Substitutions in a minibinder against a Rhodococcus PASTA domain-containing protein

A leucine on a strand of the target lay amid the modelled binding site, with a short proline-leucine helix and two arginines nearby. The target was a PASTA domain-containing protein from an unclassified Rhodococcus, possibly a single domain of it, and the binder was a 71-residue minibinder.

Target sequence: SSQPVGQVVSTDPAGGANVAENTVVTLRVSNGDKIPMPDLAGLTEAQALTALESAGWTGTASDLSTSRQSTLDPLMVGRVVNQTQPAGSEISKSDTITVSIGALGIPTG

Starting binder: GFKFDGNTATMTLRAKGRTFTLIFRREGDKVKVRLISDDGVEDEAEADPASPEEAAVRLYREMKKEFPDIQ

All structures and binding outcomes were computed, and none were measured. Each trial was made from, and compared with, the best design so far, termed the reference. All substitutions were in the binder.

Trial 1. In R18→V/F67→Y, the original strand arginine lay against target L75, close to the like charge of target R79, and the loop phenylalanine contacted target L72 and D73. With these substitutions, the binder was predicted to bind about as tightly, and the starting design remained the reference. V18 and Y67 kept the same packing partners, while binder A15 reached target L75 and binder V41 reached target V77. Removing the possible charge repulsion brought no evident gain in this pairing.

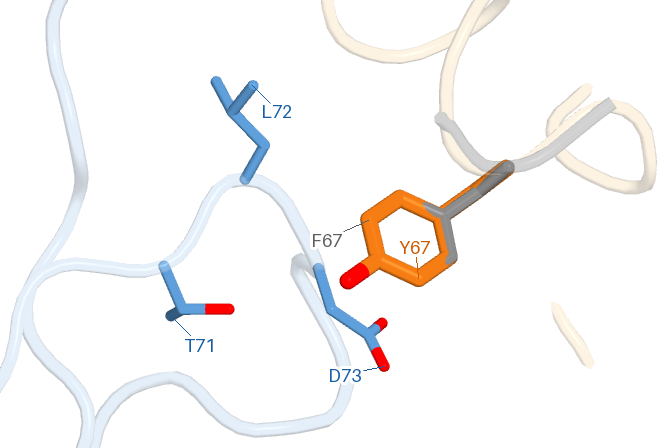
F67→Y beside target T71, L72 and D73, with the old side chain in gray, the new one in orange and target residues in blue. Only one of the repeated predictions is pictured each time, with dashes for its possible hydrogen bonds; the text counts only contacts that most of the models share.

Trial 2. L35→F/A45→H altered two strand residues that contacted target L104, with L35 also touching target V77 and A45 target I106. In this variant, the modelled interaction was weakened. F35 added target P74, but H45 traded the alanine's packing for a hydrogen bond to the L104 backbone, and binder V33 lost both L104 and I106. The larger side chains may have disturbed the close nonpolar fit there.

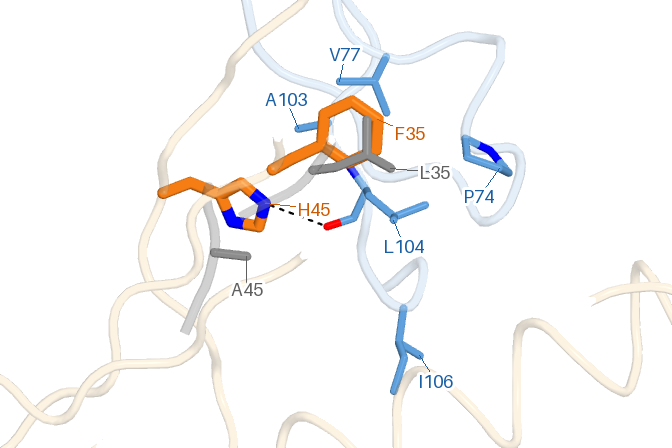
L35→F/A45→H with target P74, V77, A103, L104 and I106.

Trial 3. F20→Q/D43→V replaced a strand phenylalanine resting on target P74 and L75, and a strand aspartate that formed a salt bridge with target R68, hydrogen-bonded to the target L104 backbone and touched V77 and L104. Against the reference, predicted binding was weaker. Q20 still met P74 and L75, but V43 kept only V77. Losing the aspartate's polar bonds was a plausible cause, as was placing a polar amide on a nonpolar helix surface.

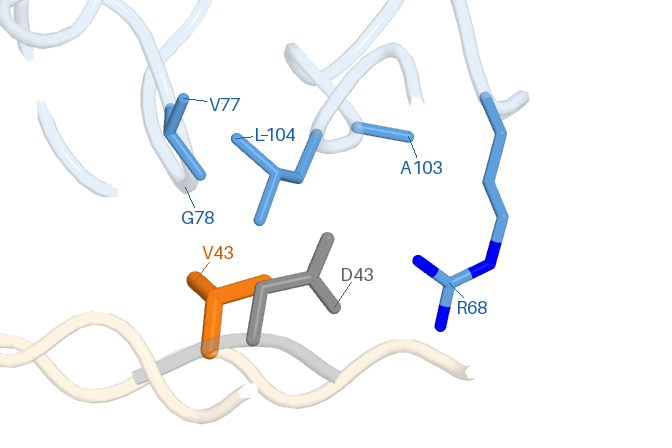
D43→V with target R68, V77, G78, A103 and L104.

Trial 4. K16→V/A45→E changed a loop lysine that leaned on target L75, and the alanine facing target L104 and I106. The variant was expected to bind less tightly than the reference. V16 retained L75, and E45 kept the alanine's partners while adding a salt bridge to target R68, but binder V33 and D43 no longer packed against L104. The new ion pair may not have repaid the cost of a charged group on this nonpolar patch, although K16→V could also have contributed.

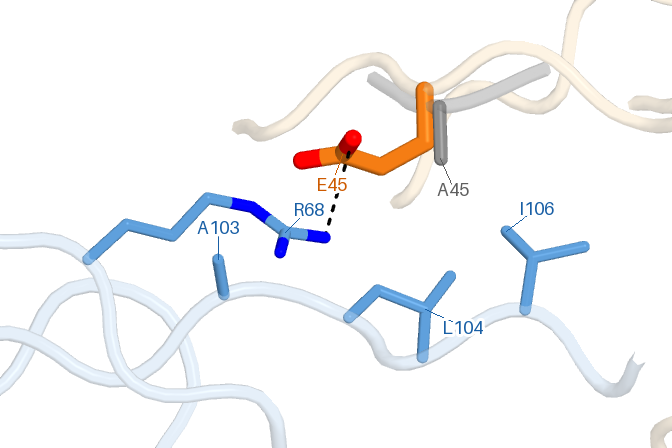
A45→E with target R68, A103, L104 and I106.

Trial 5. R18→Q/A45→N replaced the arginine near target L75 and R79, and the alanine on target L104 and I106. With this pair, the binder appeared in the prediction to bind less tightly. Q18 kept L75, while N45 kept I106 but exchanged packing on L104 for a hydrogen bond to its backbone. As with histidine, that bond seemed a poor replacement for a snug methyl group.

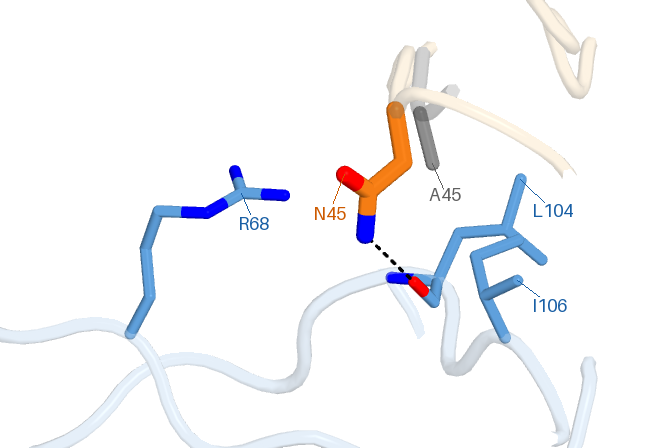
A45→N with target R68, L104 and I106.

Trial 6. A15→Y/A55→Q changed a strand alanine that only grazed target L75 and a helix alanine with no consistent target contact. In this variant, the computed interaction was strengthened, and it became the reference. Y15 lay against target P74 and L75, whereas Q55 merely brushed target I106. An aromatic ring suits the flat, nonpolar face of a proline, which made tyrosine the likelier contributor, although neither substitution was tested alone.

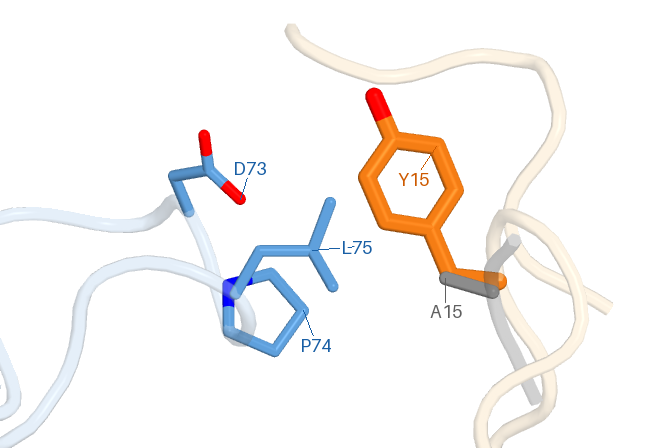
A15→Y with target D73, P74 and L75.

Trial 7. R58→Q/E62→L altered the binder helix, where R58 skimmed target P107, T108 and G109, and E62 rested on P107. Relative to the reference, predicted binding was weaker. L62 still contacted P107, but Q58 only grazed it and binder L59 lost it. The helix may have sat less well against this target loop, despite the more hydrophobic residue at 62.

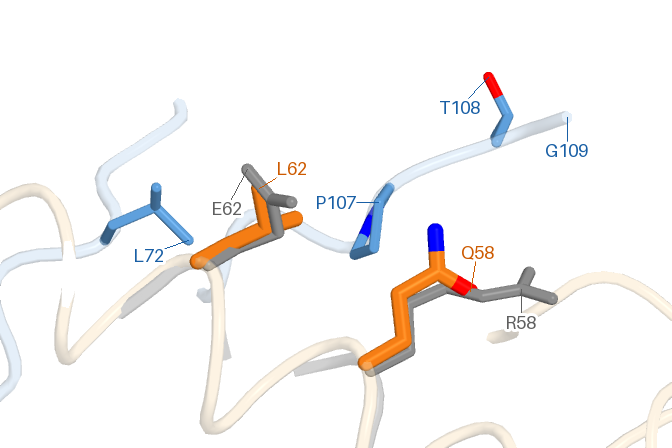
R58→Q/E62→L with target L72, P107, T108 and G109.

Trial 8. A45→M/A47→L enlarged two alanines on one strand, the first packed against target L104 and I106 and the second just reaching I106. The variant was expected to bind far less tightly than the reference. M45 contacted target L104 and G105, and L47 found no lasting partner. Binder V33 lost I106, and binder L59 and E62 lost target P107, with L59 shifting to I106. Added bulk probably displaced the target loop, suggesting that size mattered here as well as polarity.

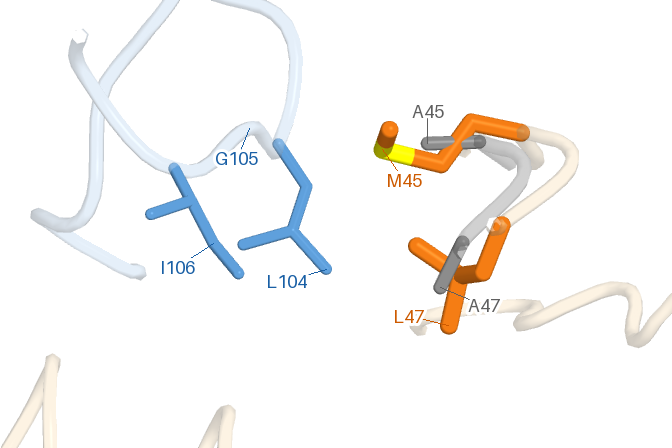
A45→M/A47→L with target L104, G105 and I106.

Trial 9. D43→L/R58→S removed the aspartate bonded to target R68 and the L104 backbone, and the arginine that lightly touched target P107 to G109. With these substitutions, the binder was predicted to bind far less tightly. No reliable bound arrangement emerged, so new contacts could not be assigned. Leucine, like valine in trial 3, could make neither of the aspartate's polar bonds, although a role for R58 was not excluded.

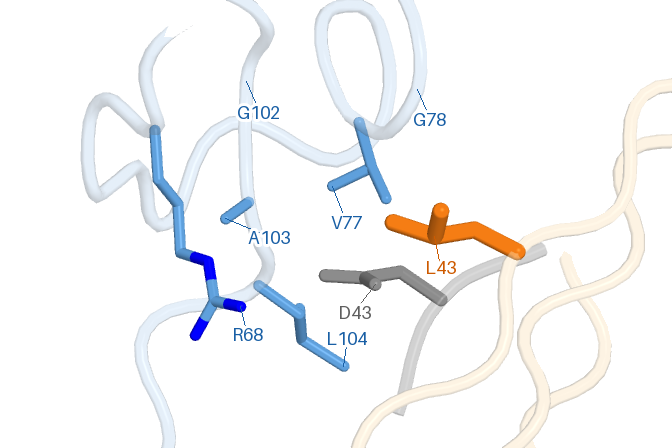
D43→L with target R68, V77, G78, G102, A103 and L104.

Trial 10. Y15→A/E62→Q replaced the tyrosine on target P74 and L75 and the glutamate on target P107. In this variant, the modelled interaction was greatly weakened. A15 made only marginal contact with L75, whereas Q62 kept P107 and added target L72. Because Q55 was still present, the result supported the inference that Y15 had supplied the gain in trial 6.

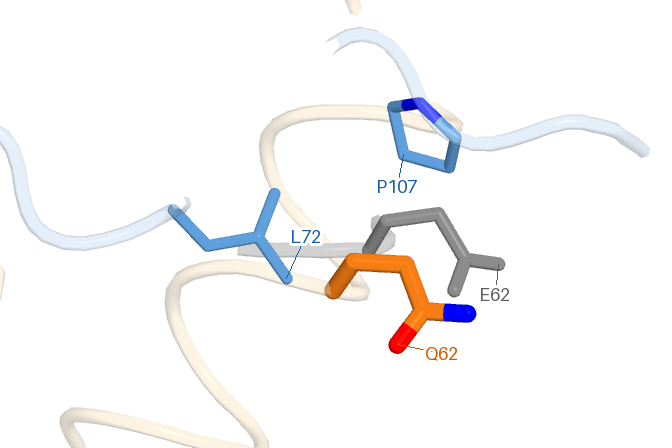
E62→Q with target L72 and P107.

Trial 11. L22→Y/L35→F changed a strand leucine with no regular target contact and a leucine on the next strand that touched target P74, V77 and L104. Against the reference, predicted binding was stronger, and the variant became the new reference. Y22 reached L104, and F35 kept the leucine's partners. Binder M63 gained P74, while binder I70 lost it and binder R18 left target L75. The rings probably filled the space around L104 more completely. The contrast with trial 2 suggested that F35 depended on its context, or that H45 had caused the earlier loss.

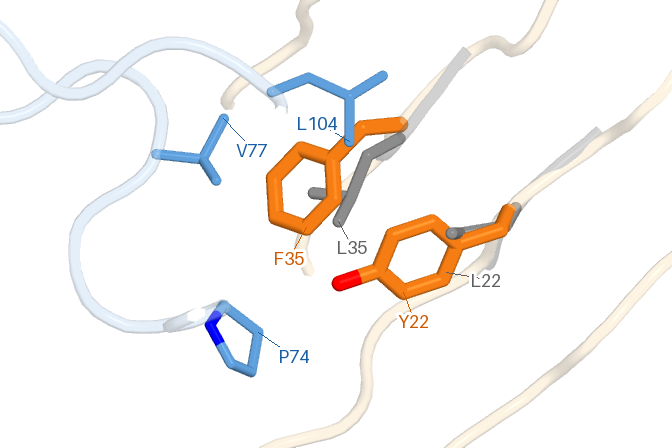
L22→Y/L35→F with target P74, V77 and L104.

Trial 12. V33→L/V41→E replaced a strand valine on target L104 and I106 and another that loosely bordered target T44, V77, G78 and R79. The variant was expected to bind less tightly than the reference. L33 kept the same partners, and E41 contacted T44 without forming a salt bridge to R79. The contacts did not clearly explain the decline.

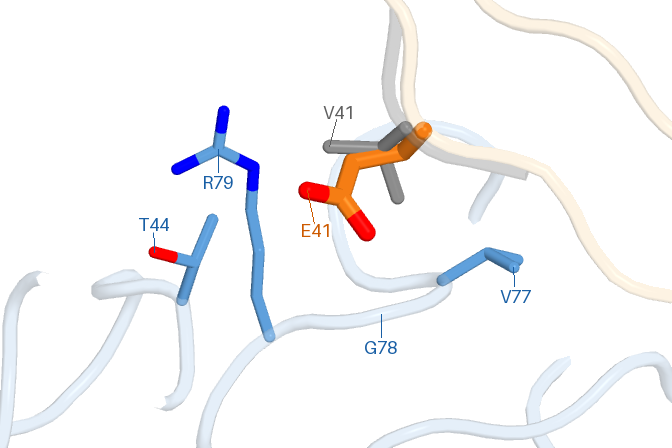
V41→E with target T44, V77, G78 and R79.

Trial 13. Y15→R/E66→K changed the tyrosine covering target P74 and L75 and a helix glutamate at the fringe of target L72. With this pair, the binder appeared in the model to bind about as tightly, and the reference was kept. R15 lost P74 but retained L75 and formed a salt bridge with target D73, while K66 remained peripheral. The ion pair may have compensated for the ring, something alanine could not do.

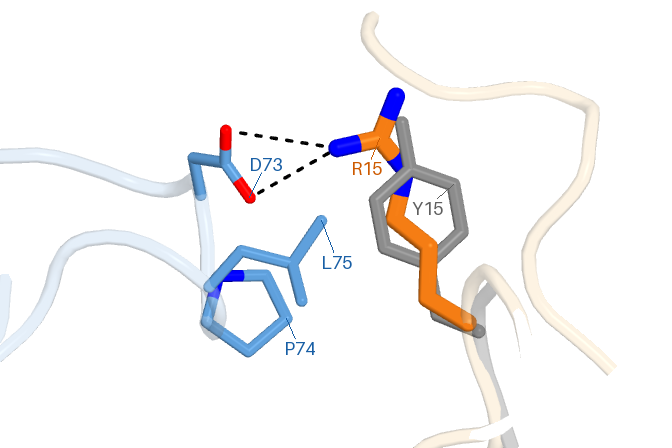
Y15→R with target D73, P74 and L75.

Trial 14. E44→D/E62→R altered a strand glutamate in faint contact with target R68 and L104, and the helix glutamate on target P107. In this variant, the predicted interaction was essentially preserved, and the reference stood. D44 remained marginal, and R62 touched both P107 and target L72, while binder M63 lost L72 and binder A45 lost target I106. Tolerance of the charge reversal suggested that position 62 did not require an acid.

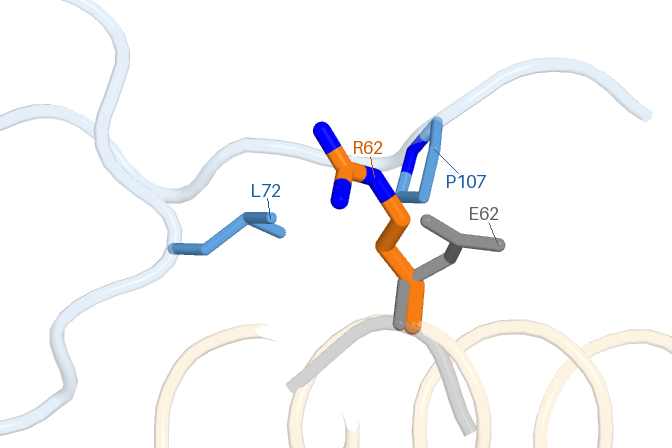
E62→R with target L72 and P107.

Trial 15. K16→V/D39→Q replaced two loop residues, the lysine against target L75 and an aspartate in a salt bridge with target R79. Compared with the reference, predicted binding was far weaker, and the complex could not be modelled with confidence. Neutral glutamine could not reproduce the ion pair, which offered a likely reason. However, K16→V had also accompanied the decline in trial 4 and may have shared responsibility.

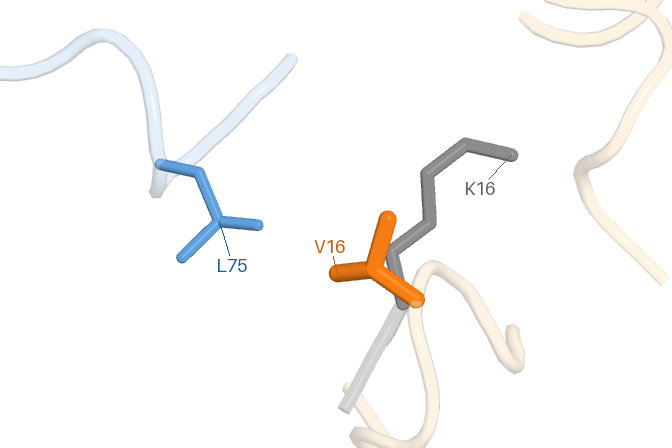
K16→V beside target L75.

Trial 16. F35→L/V41→R changed the phenylalanine on target P74, V77 and L104 and the valine at the edge of target T44 and V77 to R79. The variant was expected to bind far less tightly than the reference. L35 only brushed P74 and L104, and R41 had no stable partner. Binder D39 lost its salt bridge to R79, and binder A45 lost target I106. Both the smaller side chain at 35 and a positive charge near R79 could have loosened the interface.

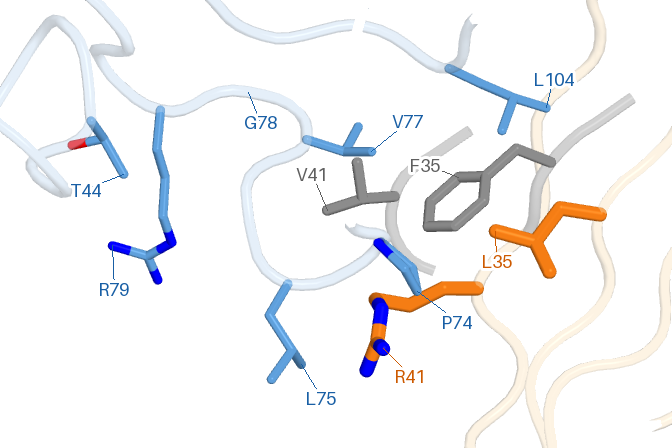
F35→L/V41→R with target T44, P74, L75, V77, G78, R79 and L104.

The best design overall came from trial 11 and carried A15→Y/L22→Y/L35→F/A55→Q. It was predicted to bind far more tightly than the starting design, with a confidently modelled interface.

Final binder: GFKFDGNTATMTLRYKGRTFTYIFRREGDKVKVRFISDDGVEDEAEADPASPEEQAVRLYREMKKEFPDIQ

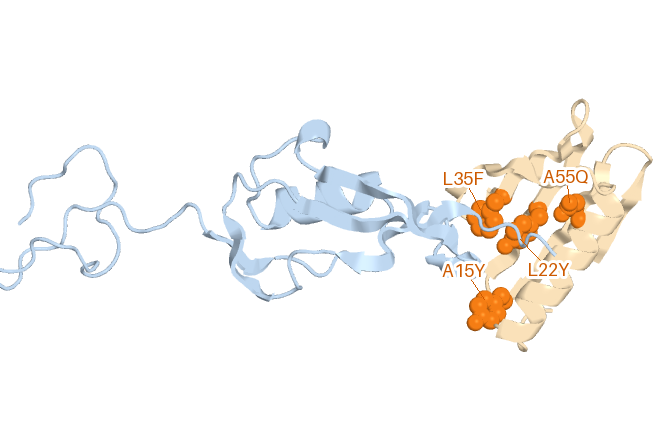
The final complex, with the target in pale blue, the binder in pale orange and side chains that differ from the start as orange spheres.

The predictions favored broad nonpolar coverage of target P74, L75, V77, L104 and I106. Aromatic residues at binder 15 and 20 covered P74 and L75, with K16 alongside, and arginine was a workable alternative at 15. Binder Y22 and F35 closed around L104, while the small V33 and A45 accommodated L104 and I106. Binder L59 and E62 rested on target P107, and M63 and F67 on target L72. The predictions also favored two acidic anchors: binder D43 for target R68 and the L104 backbone, and binder D39 for target R79. They disfavored removing either acid, enlarging A45, returning position 15 to alanine, or placing a charge at 41. Because substitutions were always tested in pairs, these preferences for individual positions remained inferences.